# Mutating a minibinder against an HTH domain-containing protein

The binder covers a largely nonpolar surface of its target, an HTH domain-containing protein. The site runs from a helix near the N-terminus, across loops and a strand, to a helix rich in glutamates.

Target sequence: MKTQNDLLGVLSRHIGRERAAGAAALARELGIDTRQLRKLVSELRLEGIAVCAHPRDGYYIAETVEELEETCQFLHARSMHALTLESRLRKIPLSDLIGQLHLRT

Starting binder, 63 residues: SPLEREGARLRREGKRVLKNGIAQFAANVARNGHTTPEAIEKWKQTIARTVELLDEEKARLAQ

Folding the sequences together gives this model.
């Protein structure tokens, strides 16, 4: 089956926002659907590969520190949103929830 | 200020690390026609180092 390294091989031709590739095109090249593609992107990000996404232009590998910072900021915001949702469900302040995690990443 | 100059230095170093890592990655792909495990590992290290420098820049500017 296709792995995140197969996706990275394809993405090596798509470095920088100007060379972004659409999700449908990447999925077609890999012979997978877009749900599996998103899973592989998540796996690459977990391994520290800066896979960026632009809603209009698709996926690319970060080429500049600005692109890298934007991707990190996006991922940080998603993480904080998830923690905020958890804090509301548990009815504890977000700061207490973060303290319990000890911010081990 | 000294902190602003140190922050600017860290950002310049981050830009240099990222640029050099991209060039190495692209050269590896061009030479081989595909990525290699070694190139992928070096790319992961490049990203980790770049983020480290950018985080340190932000820490200096926040002081």
């Amino acid at each position: 089956m296709k792995t995140q390294n197969d996706l990275l091989g394809v993405l090596s031709r798509h470095i920088g926002r100007e060379r972004a590739a659409g999700a449908a095109a990447l999925a077609r090249e890999l012979g997978i659907d877009t749900r599996q593609l998103r899973k592989l992107v998540s796996e690459l990000r977990l391994e520290g590969i800066a896979v960026c996404a632009h809603p209009r232009d698709g996926y690319y590998i970060a080429e500049t520190v600005e692109e890298l910072e934007e991707t990190c900021q996006f991922l940080h915001a998603r993480s904080m949103h998830a923690l905020t949702l958890e804090s509301r469900l548990r009815k504890i302040p977000l700061s207490d929830l973060i303290g319990q995690l000890h911010l081990r990443t | 200020s000294p902190l602003e100059r140190e922050g600017a230095r860290l950002r310049r170093e981050g830009k240099r690390v990222l640029k050099n890592g991209i060039a190495q990655f692209a050269a590896n792909v061009a030479r081989n026609g595909h990525t290699t495990p070694e190139a992928i590992e070096k790319w992961k290290q490049t990203i980790a180092r770049t983020v480290e420098l950018l985080d340190e820049e932000k820490a200096r500017l926040a002081q």

All structures and outcomes here are computed, and nothing has been measured at the bench.

The binder has two helices joined by a loop. Helix 1 reaches from target Glu66 and Glu69 to Ser12, and helix 2 runs back from target Leu8, past Ile49, to Leu68 and Val65. Each round mutates the running best and is compared with it.

## Round 1: His34Asn + Thr35Pro

His34Asn + Thr35Pro gives a better predicted binder and becomes the running best. In the binder's loop, His34 has no stable partner, whereas Asn34 grazes target Gly9. Thr35 skims target Leu8, Gly9 and Ser12, while Pro35 settles against Leu8. Binder Phe25 also gains Leu8, though Val51 loosens from target Leu68. Proline may stiffen the loop, but neither mutation can be credited separately.

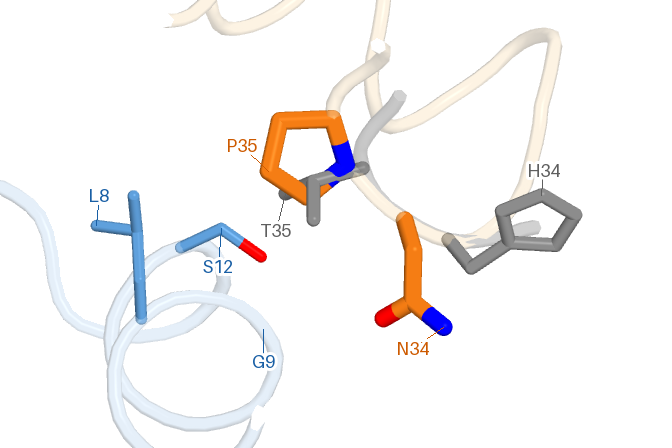
His34Asn + Thr35Pro, with old side chains gray, new ones orange, and target Leu8, Gly9 and Ser12 blue. The close-ups each come from a single predicted structure, whose polar contacts are dashed; the text counts only contacts that most of the models share.

## Round 2: Lys15Tyr

Lys15Tyr is predicted to be very harmful. On helix 1, the lysine lies against target Val65 and pairs with Glu66; the variant cannot be placed reliably. A rigid, neutral ring probably cannot replace a flexible chain with a positive tip.

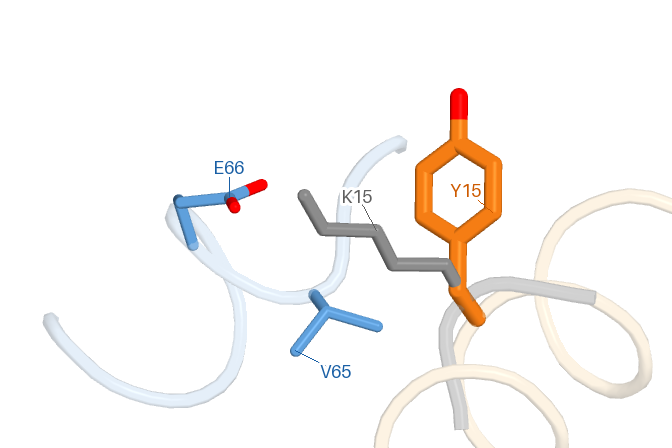
Lys15Tyr beside target Val65 and Glu66.

## Round 3: Val51Leu

With Val51Leu, the design is predicted to bind more tightly, and the mutation is kept. Valine on helix 2 only just reaches target Leu68, while leucine rests against both Leu68 and Cys72. The extra carbon seems to close a gap, although binder Phe25 loses its packing with target Leu8.

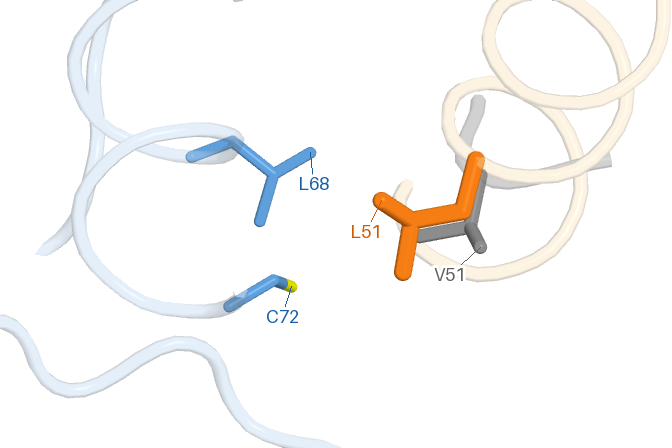
Val51Leu with target Leu68 and Cys72.

## Round 4: Pro35Ser + Lys44Trp

Pro35Ser + Lys44Trp brings a large predicted loss. In the running best, Pro35 leans on target Ser12, and Lys44 on helix 2 lies along target Ile49 and Glu47, forming a salt bridge with the latter. No dependable binding mode emerges for the variant. A looser loop, lost charge or added bulk could each contribute.

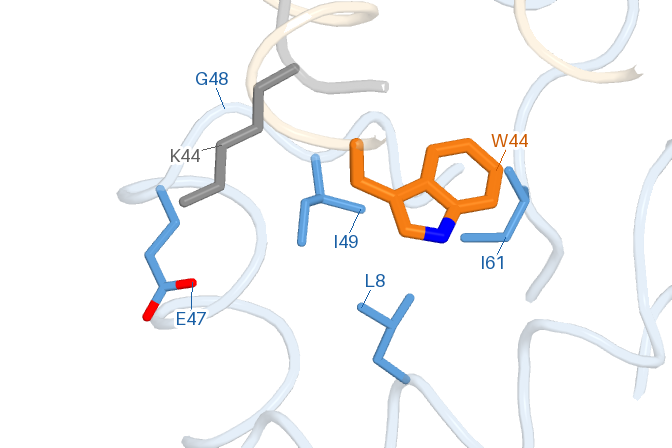
Lys44Trp overlaid on the earlier pose, near target Glu47, Ile49 and Ile61.

## Round 5: Trp43Leu

Trp43Leu makes a much better predicted binder and is carried forward. On helix 2, tryptophan contacts target Ile61, whereas leucine meets Ile49. Binder Phe25 also regains target Leu8. The smaller side chain may let the helices seat more comfortably, a reminder that more hydrophobic bulk need not mean a better fit.

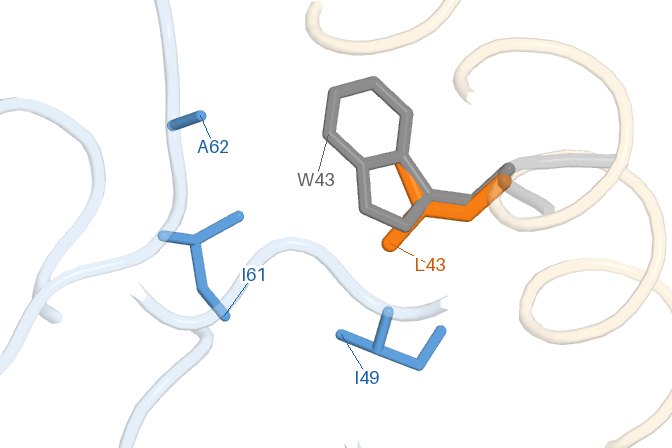
Trp43Leu among target Ile49, Ile61 and Ala62.

## Round 6: Leu43Arg

The Leu43Arg variant is predicted to bind far more weakly. It gives up the leucine that covers target Ile49, and its position on the target becomes uncertain. The likely cost is forcing a long, charged side chain against a nonpolar patch.

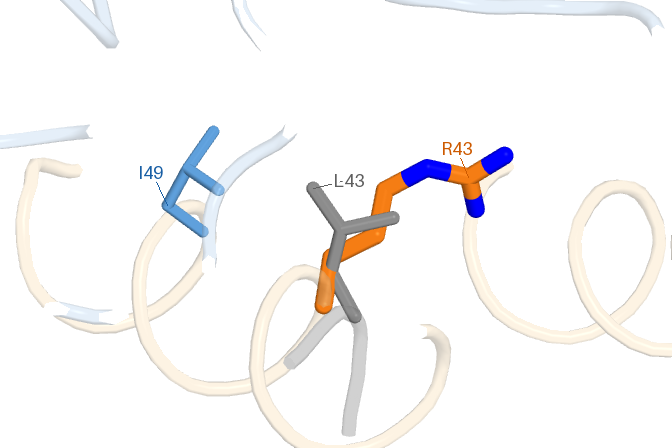
Leu43Arg overlaid on the earlier pose, beside target Ile49.

## Round 7: Ile47Thr

Ile47Thr is predicted to be harmless but no improvement, so isoleucine stays. Its packing from helix 2 against target Ala50 gives way to light contacts with Gly48, Ala50 and Leu68. Threonine is also beta-branched and may preserve enough of the shape.

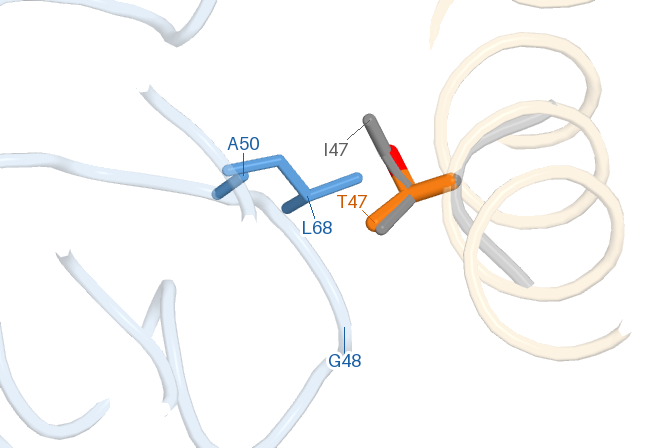
Ile47Thr with target Gly48, Ala50 and Leu68.

## Round 8: Gly14Ala + Asn34Gly

Predicted binding hardly changes with Gly14Ala + Asn34Gly, and the pair is not kept. Position 14 on helix 1 brushes target Val65 either way, while position 34 loses its faint contact with target Gly9. Both look peripheral, though opposing effects could be cancelling.

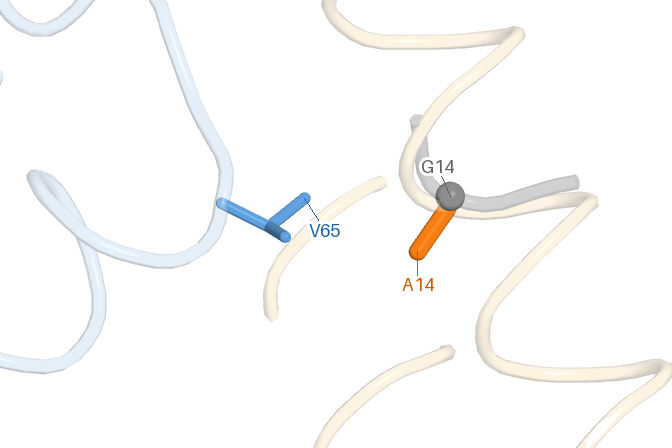
Gly14Ala next to target Val65.

## Round 9: Leu54Lys

Leu54Lys yields a poorer predicted binder. Leucine on helix 2 sits against target Val65 and Glu69; lysine forms a salt bridge to Glu69 but leaves Val65. Binder Ile47 gains target Leu68, yet Arg11 loses its bridges to target Glu66 and Glu69, and Lys15 comes off Val65. The new charge pair apparently cannot repay what it disturbs.

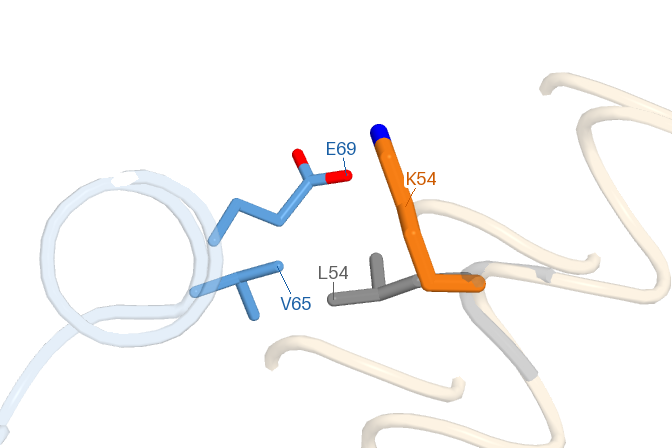
Leu54Lys with target Val65 and Glu69.

## Round 10: Lys58His

Lys58His is predicted to be neutral, and the running best stands. This helix 2 lysine only skims target Glu69, and histidine makes no lasting contact, so there is probably little to lose.

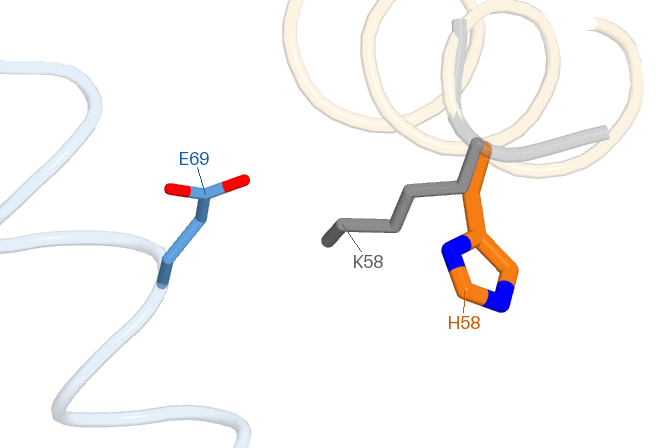
Lys58His near target Glu69.

## Round 11: Pro35Ser

On its own, Pro35Ser is a predicted loss. Proline now lightly touches target Leu8, Gly9 and Ser12, and serine retains only a graze of Leu8. Such faint contacts explain little, so proline's restraint of the loop backbone may be what matters.

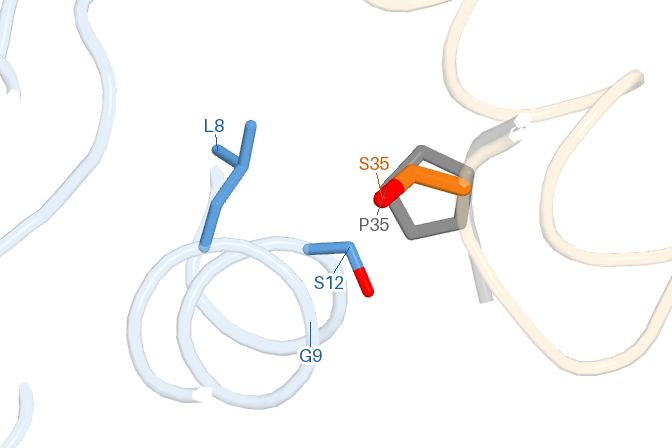
Pro35Ser beside target Leu8, Gly9 and Ser12.

## Round 12: Phe25His + Leu54Arg

Phe25His + Leu54Arg is predicted to weaken binding. On helix 1, Phe25 covers target Leu8 and Ser12, whereas histidine offers a hydrogen bond to Ser12. Arg54 bridges to target Glu69 and abandons Val65, as lysine does. Binder Ile47 again gains target Leu68, while Arg11 loses Glu69 and Lys15 loses Val65. Both mutations trade nonpolar packing for a polar interaction, and either could be responsible.

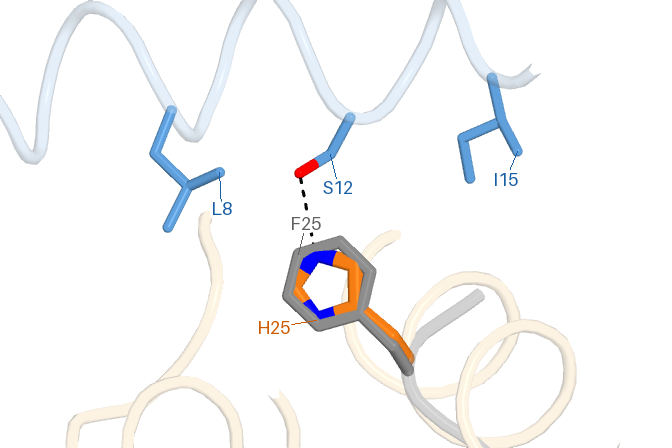
Phe25His with target Leu8, Ser12 and Ile15.

## Round 13: Phe25Tyr + Pro35Met

A much poorer predicted binder results from Phe25Tyr + Pro35Met. Both original residues face target Leu8 and Ser12, and the variant has no trustworthy placement. The added hydroxyl may fit badly, the loop may miss its proline, or both.

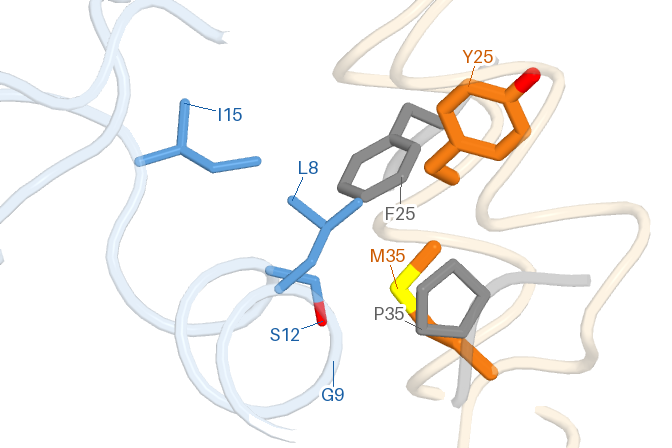
Phe25Tyr + Pro35Met near target Leu8, Gly9, Ser12 and Ile15.

## Round 14: Arg11Glu

Arg11Glu is predicted to be harmful. Arginine on helix 1 bridges to target Glu66 and Glu69, while glutamate finds no regular partner. Binder Glu57 is no longer close to the like-charged Glu69, but that relief seems too small to offset reversing a charge opposite an acidic patch.

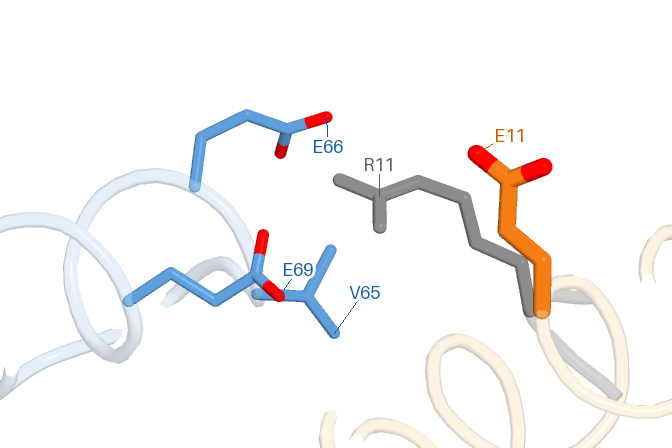
Arg11Glu with target Val65, Glu66 and Glu69.

## Round 15: Leu54Thr

The predicted loss from Leu54Thr is large. Leucine spans target Val65 and Glu69, and with threonine the arrangement of the complex is uncertain. The shorter, more polar side chain probably cannot cover Val65.

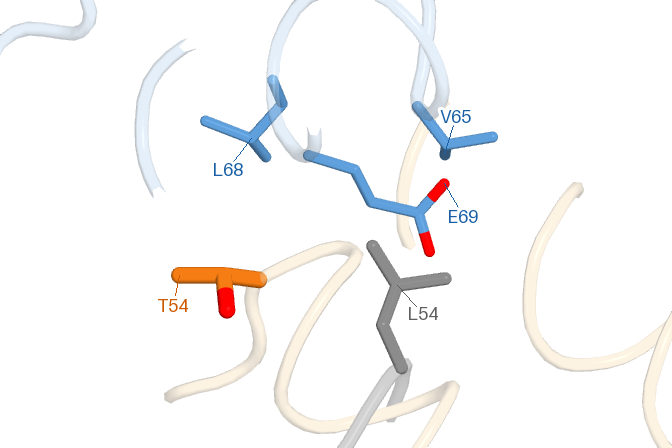
Leu54Thr overlaid on the earlier pose, with target Val65, Leu68 and Glu69.

## Round 16: Gly14Pro

With Gly14Pro, the design is predicted to bind more weakly. The light touch on target Val65 persists, but binder Arg11 loses its salt bridges and Glu57 shifts away from target Glu69. Proline lacks a backbone amide hydrogen and may distort helix 1 near Arg11.

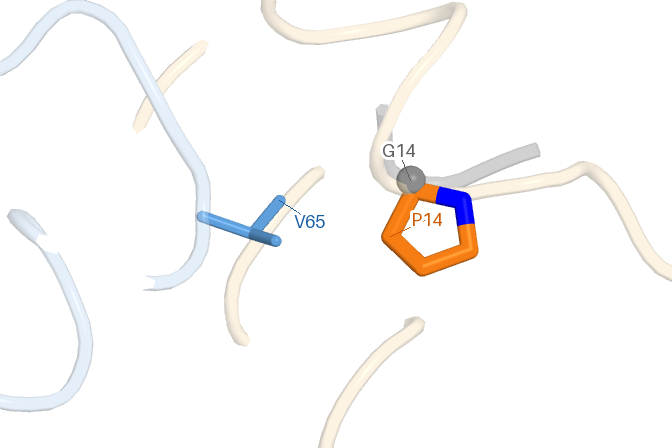
Gly14Pro beside target Val65.

## Round 17: Phe25Val

Phe25Val produces a far poorer predicted binder. Without the ring that lies across target Leu8 and Ser12, no convincing complex emerges. Valine is also hydrophobic, which suggests that this position needs reach and a broad face too.

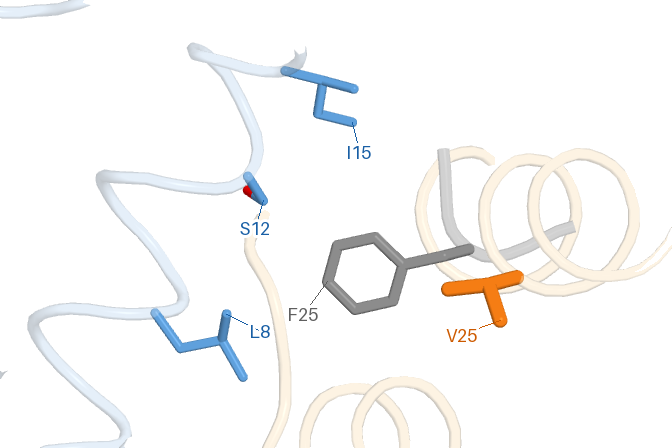
Phe25Val overlaid on the earlier pose, with target Leu8, Ser12 and Ile15.

## Round 18: Phe25Lys + Lys44Arg

Phe25Lys + Lys44Arg is predicted to be severely harmful. The variant cannot be positioned with confidence. Arginine could in principle keep the bridge to target Glu47, while lysine replaces the ring beside target Leu8 with a charge. Round 17 makes position 25 the likelier cause, but Lys44Arg is not tested alone.

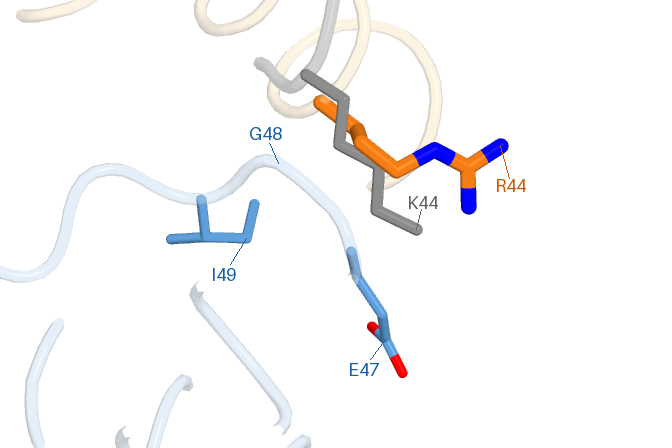
Lys44Arg overlaid on the earlier pose, with target Glu47, Gly48 and Ile49.

## Round 19: Arg11Met + Pro35His

Arg11Met + Pro35His causes a steep predicted loss. It removes both the charge that pairs with target Glu66 and Glu69 and the proline near target Leu8, leaving the binding mode unresolved. Other replacements at each position are predicted losses on their own, so the costs may add up.

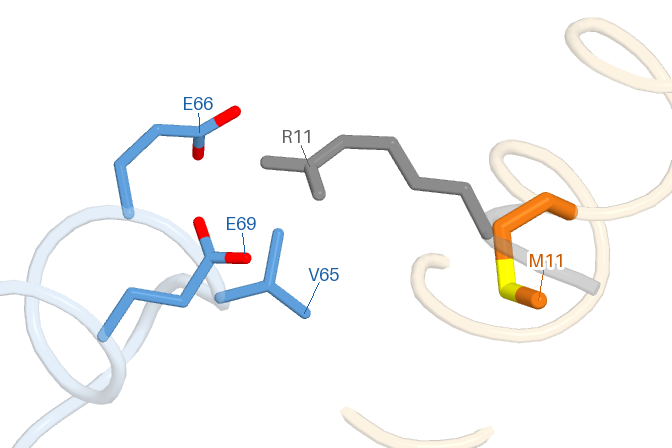
Arg11Met overlaid on the earlier pose, with target Val65, Glu66 and Glu69.

## What this target wants from a binder

The overall best carries His34Asn + Thr35Pro + Trp43Leu + Val51Leu. It is a much better predicted binder than the start, with a confidently modelled interface.

Final sequence: SPLEREGARLRREGKRVLKNGIAQFAANVARNGNPTPEAIEKLKQTIARTLELLDEEKARLAQ

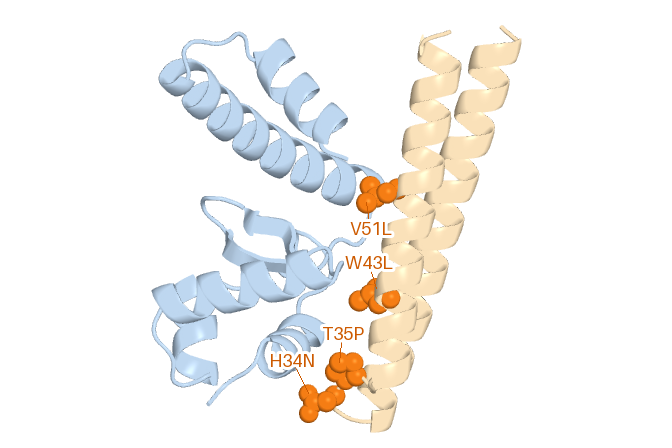
The final complex, with the target pale blue, the binder pale orange, and side chains that differ from the start as orange spheres.

The predictions favor nonpolar side chains sized to their sites: binder Phe25 over target Leu8 and Ser12, Leu43 on target Ile49, Leu51 reaching target Leu68 and Cys72, and Leu54 covering target Val65. Binder Leu18, Ile22, Val29, Ile40 and Thr50 add packing but are never varied.

Around this core, they favor proline at loop position 35 and positive charges facing the target's glutamates: binder Arg11 and Lys15 near Glu66, and probably Lys44 at Glu47. The binder appears tolerant of threonine at 47, histidine at 58, and alanine at 14 together with glycine at 34.

They argue against tryptophan or arginine at 43, tyrosine at 15, a small side chain at 25, glutamate at 11 and proline at 14. They also disfavor polar or charged replacements for Leu54, even those that create a salt bridge.